The target was a DUF4258 domain-containing protein from Cystobacterineae, possibly a single domain of it.

Target sequence: MDVFFDVGPFRLTRHAKQRAVERGISLEVVRIVIRHGMPLRDERGDRYSVQGVRRPCCIPPGLWNKALGVVVPVDRYGDIPTLIRESGPKAGAGRG

Starting nanobody (VHH): QVQLQESGGGLVQAGGSLRLSCAGSGRTFDLDAMAWFRQAPGKEREFVSSIILNTGSTVYRDSVKGRFTIARDNAANAVYLQMNSLKPEDTAVYYCAAGDFDRGKSYWGQGTQVTVSS

This is the structural model for those sequences.
């Protein structure tokens, strides 16, 4: 059953799916961030982001722009426990 | 339509090294990511490491960082996990997994046993 592996070997938790709806983050954007992004290390593991990554020619600028503010963490279970939208310093502070 | 086969497991003393391989067959061209998971007796399966095949970007669980290395072998159409400085707590069945992001499909190998004696 593939419903639990939305991004290959990684699984979006129920909480992450809820955050996607709340924050307007499509599964397509999550896939872009994982596929093309750079992992950034933090206290709980690695967080994928496309900040500072050159847009691949196969991805339209509009879709790429939607991905630029999205951070995708991967935890110790191989799960994506949440999705983070960073739109500025005060908007990103502790709202996870 | 993708078959994964792990190899390279076995018995090793603490401090030793093993190299696990995961060979894919079938339609491997469309794979986006490969990963290693492990499961010790009585515990839940846990993530060990992953590699995004497009970028080569890697992720490791904290307890294996600096000791384990995941890499792809383009000539063999495979990935491997080099495991150094092995500890008894690394004892588990190690599973290879792969994903096709666009089709929403994932594939799993049958696992290979790694046993680290103290």
């Amino acid at each position: 059953m593939d419903v639990f592996f939305d991004v290959g070997p990684f699984r979006l938790t129920r909480h992450a799916k809820q955050r996607a709806v709340e924050r307007g983050i499509s599964l397509e954007v999550v896939r872009i961030v994982i596929r093309h992004g750079m992992p950034l290390r933090d206290e709980r593991g690695d967080r994928y982001s496309v900040q500072g990554v050159r847009r691949p020619c196969c991805i339209p600028p509009g879709l790429w722009n939607k991905a630029l503010g999205v951070v995708v963490p991967v935890d110790r279970y191989g799960d994506i426990p949440t999705l983070i939208r960073e739109s500025g310093p005060k908007a990103g502070a502790g709202r996870g | 339509q993708v078959q994964l086969q792990e190899s390279g497991g076995g018995l090793v003393q603490a401090g030793g090294s093993l190299r696990l391989s995961c060979a894919g067959s079938g339609r491997t061209f469309d794979l986006d990511a490969m990963a290693w998971f492990r499961q010790a007796p009585g515990k839940e399966r846990e993530f060990v490491s992953s590699i995004i095949l497009n970028t080569g970007s890697t992720v490791y669980r904290d307890s294996v960082k600096g000791r384990f290395t995941i890499a792809r072998d383009n000539a063999a159409n495979a990935v491997y996990l080099q495991m150094n400085s092995l500890k008894p707590e690394d004892t588990a069945v190690y599973y290879c997994a792969a994903g096709d992001f666009d089709r929403g499909k994932s594939y799993w190998g049958q696992g290979t046993q790694v046993t680290v004696s103290s």

The site combined a largely nonpolar target loop (F5, V7, G8, P9, F10), a helix bearing R31, R35 and H36, a strand around P39, and a loop around R76. The nanobody met it with all three CDRs and several framework residues. Numbering is sequential along each chain rather than following an antibody scheme. All structures and outcomes were computed, and only experiments could confirm them.

## Round 1: S57W and G99F

With S57W in CDR2 and G99F in CDR3, the variant far outperformed the starting design in silico. S57 had rested against target P39, whereas W57 covered M38 as well. G99 had only grazed target G8 and P9, while F99 packed against both and reached F5. Both rings probably buried more nonpolar surface, although their contributions were not separated. This became the running best.

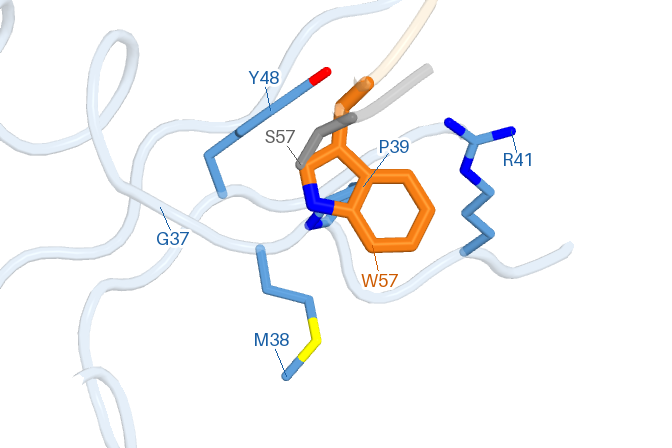
S57W near target M38, P39 and R41, with the old side chain gray, the new one orange and target residues blue. Dashes in these pictures mark polar contacts in a single prediction; only those that persist from model to model count as bonds in the text.

## Round 2: I52Y and T58Q

The CDR2 pair I52Y and T58Q scored far below the running best and was dropped. I52 had lain against target R35, and the backbone of T58 had hydrogen-bonded to target R41. The variant could not be placed reliably on the target, so crowding by the larger tyrosine remained only a possibility.

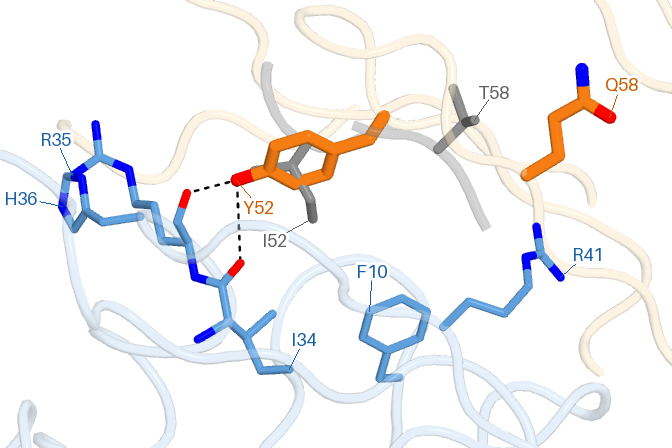
I52Y and T58Q with target F10, R35 and R41.

## Round 3: T55Y

T55Y in CDR2 was predicted to be very harmful and was not kept. Threonine had packed against target H36. Tyrosine retained that contact, added a hydrogen bond to it and reached target R35. Meanwhile, binder N54 lost its hydrogen bonds to those two residues, and binder A33 left target P9. The bulky ring may have displaced its neighbours.

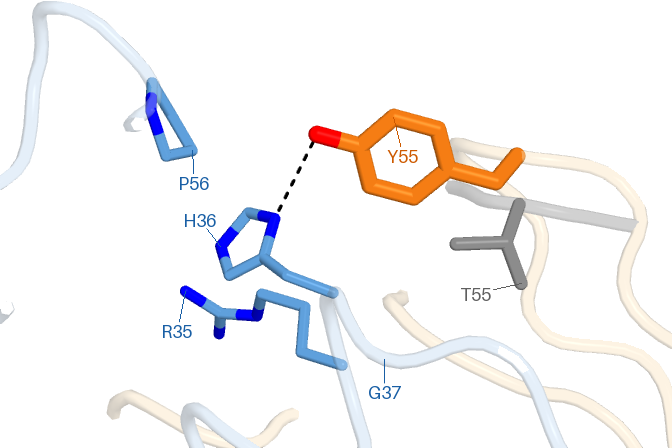
T55Y with target R35, H36 and G37.

## Round 4: D32T and A35S

The modelled interface deteriorated sharply with D32T and A35S in CDR1. The salt bridge from D32 to target R35 gave way to simple packing, while binder position 35 remained at the fringe of target P9. Binder F101 also lost its backbone hydrogen bond to target R31. The missing charge pair seemed the likelier cause, but neither substitution was tested alone, and both were discarded.

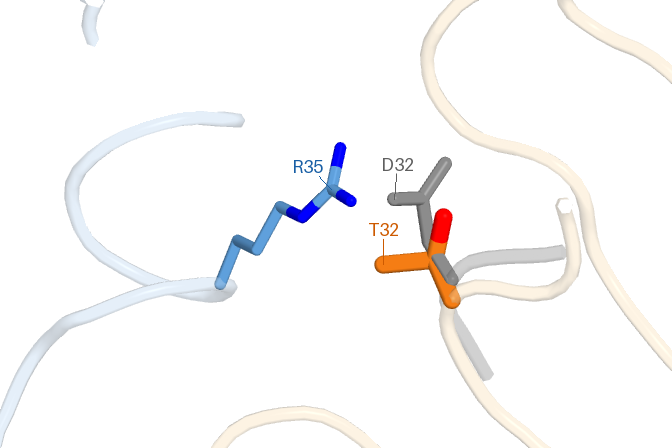
D32T with target R35.

## Round 5: W57Y and F99D

W57Y and F99D together came out far behind in the prediction and were rejected. W57 had covered target M38 and P39, and F99 had covered target F5, G8 and P9. No dependable arrangement emerged for the variant. A carboxylate would be costly to bury against that nonpolar loop, though the smaller ring at binder position 57 may also have contributed.

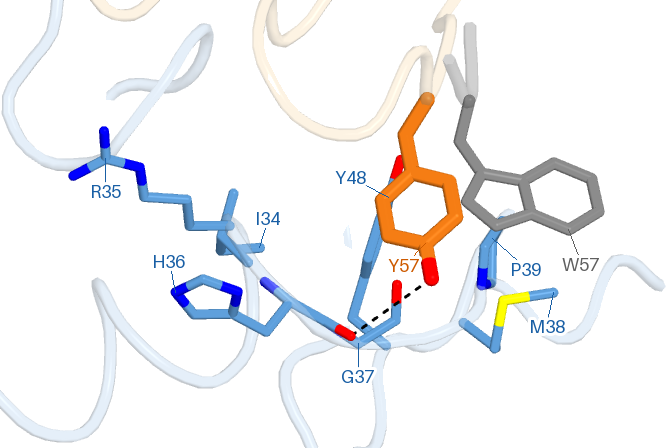
W57Y with target M38, P39 and Y48.

## Round 6: F99L

On its own, F99L in CDR3 underperformed by a wide margin in silico, so F99 stayed. The model gave no trustworthy placement for the variant. Since leucine is also hydrophobic, the surface formed by target F5, G8 and P9 appeared to favor the size or flat shape of phenylalanine.

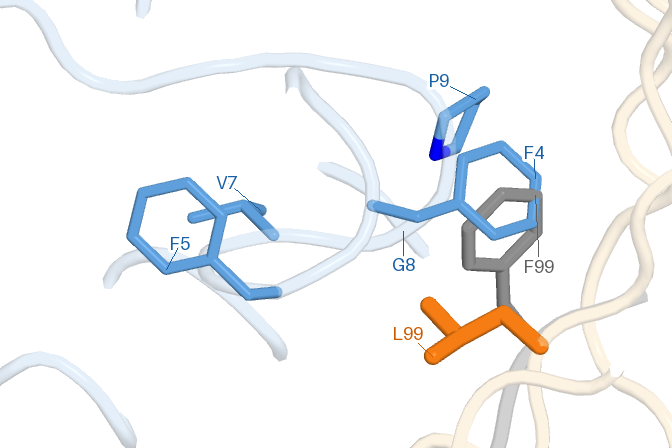
F99L with target F5, G8 and P9.

## Round 7: N54P and V59M

N54P and V59M, both in CDR2, scored above the running best and were carried forward. P54 packed against target R35, giving up the asparagine's hydrogen bonds to target H36 and the R35 backbone. V59 had touched target F10 and Y48, whereas M59 reached F10, D46, V74 and R76. Proline may have stiffened the loop and methionine filled more space, but the gain could be assigned only to the pair.

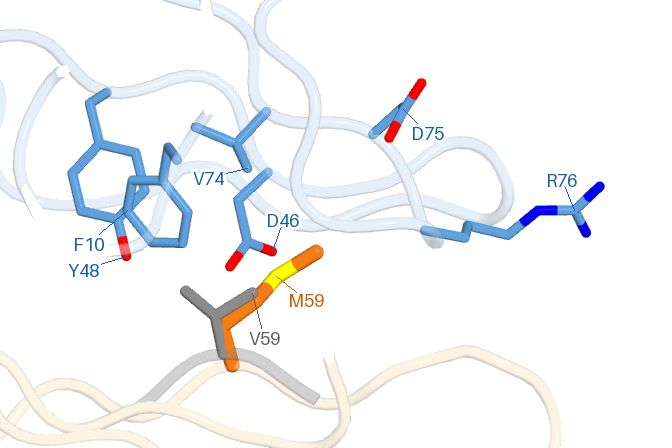
V59M with target F10, D46, Y48, V74 and R76.

## Round 8: D102S and G104E

In CDR3, D102S and G104E were together predicted to be harmless but no help, and were not adopted. D102 had formed a salt bridge with target R35, while serine found no lasting partner. E104 formed a new bridge with target R31, which glycine had scarcely reached. One charge pair may have offset the other, or neither mattered much.

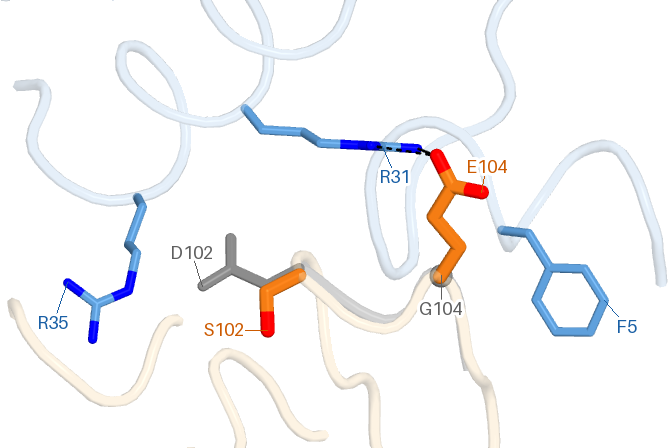
D102S and G104E with target F5, R31 and R35.

## Round 9: G104D

G104D scored about level with the running best, which was retained. Glycine had skimmed target R31, and aspartate only brushed target F4, D6 and R31, forming no salt bridge. Binder A35 gained contact with target P9 without evident benefit. Position 104 of the binder therefore appeared peripheral.

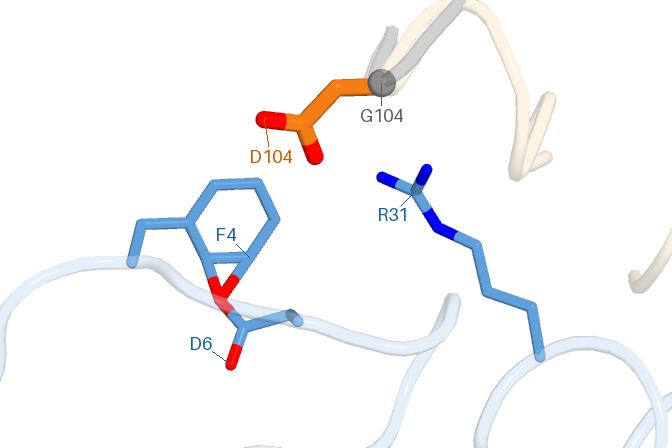
G104D with target F4, D6 and R31.

## Round 10: I52M and M59F

The CDR2 substitutions I52M and M59F came out behind in the prediction and were set aside. Position 52 shifted from target R35 to P9, F10 and I34, while position 59 exchanged target R76 for G78. Framework residues F47 and R61 both lost contact with target Y77, suggesting that the new side chains fitted at the expense of nearby packing.

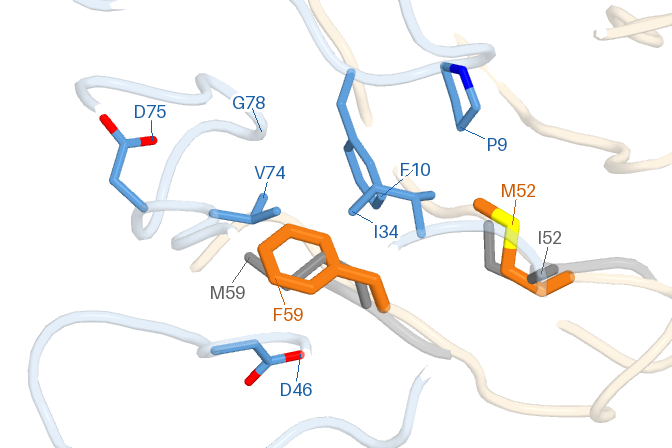
I52M and M59F with target P9, F10, I34 and V74.

## Round 11: F99Y and F101N

Combining F99Y and F101N in CDR3 made the modelled interface deteriorate greatly, and neither was kept. Y99 still lay against target G8 and P9 and also touched F5. F101 had spanned target V7, G8, R31, I34 and R35, but asparagine offered only packing against R31 and a hydrogen bond to the G8 backbone. Losing that ring was a plausible cause, although the added hydroxyl on Y99 could also have hurt.

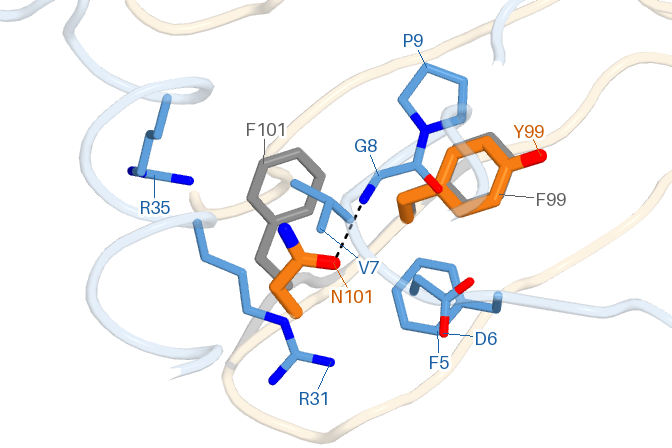
F99Y and F101N with target F5, G8, P9 and R31.

## Round 12: F101Y

F101Y was predicted to be helpful and joined the running best. Tyrosine preserved the ring's packing against target V7, G8 and R31, though not I34 and R35. It added a hydrogen bond to the target G8 backbone, and its own backbone bonded to R31. The benefit probably came from gaining a polar anchor while keeping an aromatic surface.

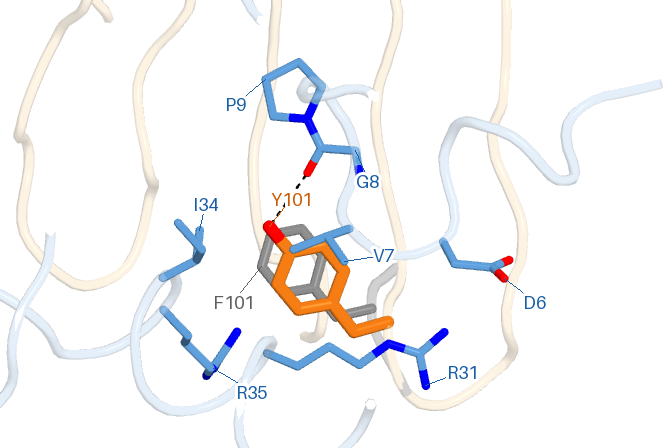
F101Y with target V7, G8, R31, I34 and R35.

## Round 13: F99I

F99I scored far below the running best and was discarded. Isoleucine touched target F5, G8 and P9 just as phenylalanine had, so its own contacts did not explain the drop. Binder A35, F37 and F47 lost target P9 while binder A33 and I52 gained it, hinting that the branched side chain seated the target loop differently.

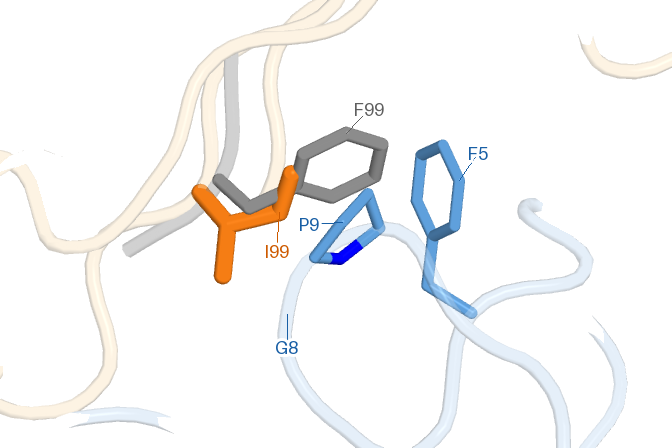
F99I with target F5, G8 and P9.

## Round 14: A33V and F99D

A33V in CDR1 with F99D in CDR3 underperformed heavily in silico and was dropped. A33 had sat at the edge of target G8 and P9, beside the patch covered by binder F99. The variant's position was too uncertain to assign contacts. Replacing the ring with a charge was again a likely problem, while the effect of valine remained unknown.

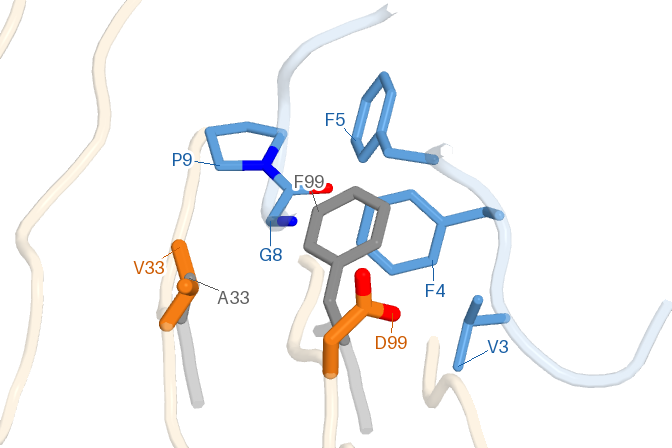
A33V and F99D with target F5, G8 and P9.

## Round 15: I52F and Y101T

The prediction put I52F with Y101T far behind, leaving the running best unchanged. F52 kept target F10 but traded R35 for P9 and I34. T101 still touched target V7, G8 and R31 and added R35, yet lacked both hydrogen bonds made by Y101. Binder P54 also lost target R35. Either the added bulk in CDR2 or the lost ring and bonds in CDR3 could have been responsible.

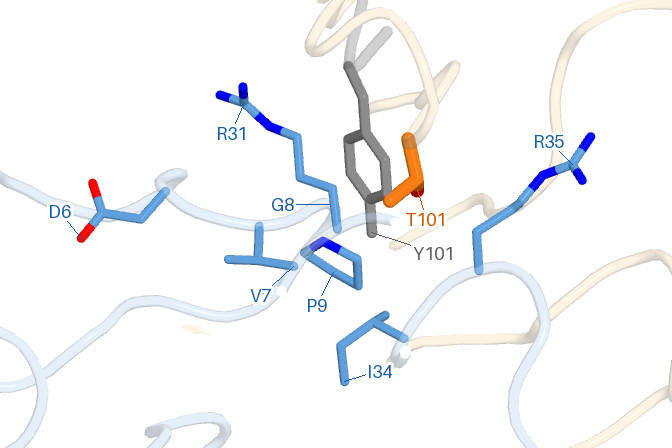
Y101T with target V7, G8, R31 and R35.

## Round 16: A33V and I52W

Together, A33V and I52W were predicted to be strongly harmful and were rejected. A33 had lightly touched target G8 and P9, and I52 had fitted against target F10 and R35. Enlarging both may have overfilled this region, but there was no reliable model of the complex to show it.

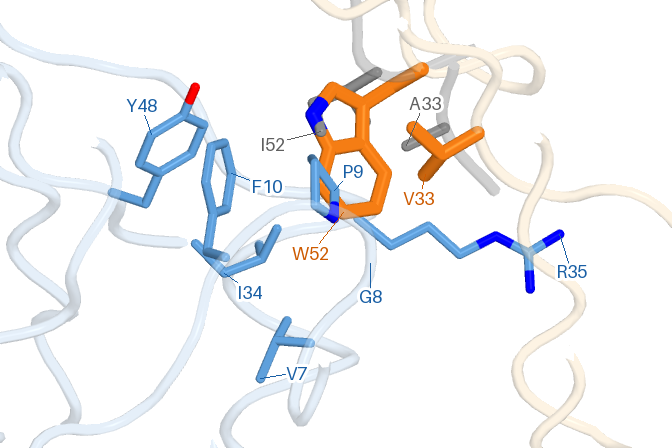
A33V and I52W with target G8, P9, F10 and R35.

## Round 17: S50G and P54D

With S50G and P54D in CDR2, the design scored far below the running best and was not kept. S50 had packed against target P9, and P54 against target R35. The variant had no credible placement, despite offering an acid near that arginine. Adding glycine and removing proline might each have loosened CDR2.

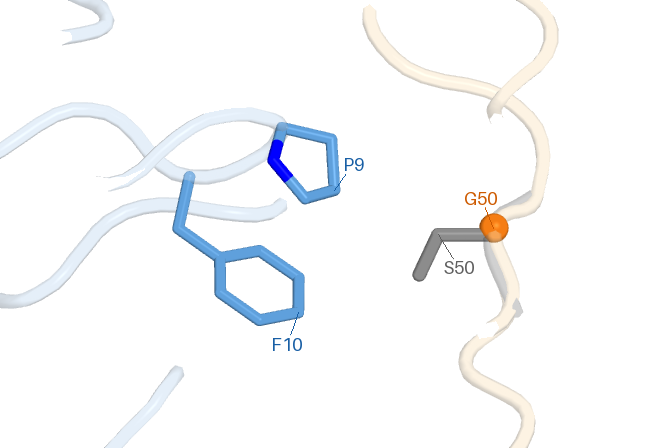
S50G, with the variant laid onto the earlier design's pose, beside target P9 and F10.

## The resulting design

The overall best came from round 12 and carried N54P, S57W, V59M, G99F and F101Y. It far outperformed the starting nanobody in silico, and its interface was predicted with confidence.

Final sequence: QVQLQESGGGLVQAGGSLRLSCAGSGRTFDLDAMAWFRQAPGKEREFVSSIILPTGWTMYRDSVKGRFTIARDNAANAVYLQMNSLKPEDTAVYYCAAFDYDRGKSYWGQGTQVTVSS

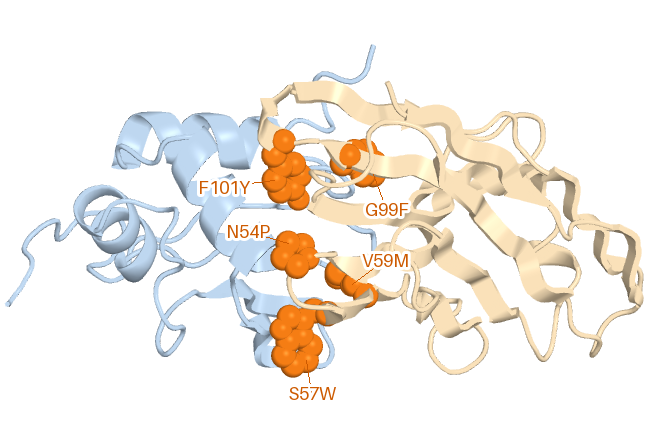
The final complex, with the target pale blue, the binder pale orange and side chains that differ from the start as orange spheres.

## What the predictions favored

The predictions favored two aromatic CDR3 residues against the target loop from F5 to P9. Binder position 99 did best with phenylalanine, for which leucine and isoleucine were poor replacements. Position 101 did best with tyrosine, which combined ring packing with a hydrogen bond to the target backbone. Framework F37, F47 and W108 supplied further aromatic packing around this loop.

Evidence from paired substitutions supported binder W57 over target M38 and P39, a flexible M59 against target F10 and V74, and both P54 and an acidic D32 beside target R35. Binder positions 102 and 104 tolerated the charge changes tried, without gain.

The clearest choices to avoid were an aliphatic side chain at binder position 99 and tyrosine at 55. Aspartate at 99, small polar residues at 101 and every replacement tried for I52 also appeared only in designs predicted to be worse, though always alongside another substitution.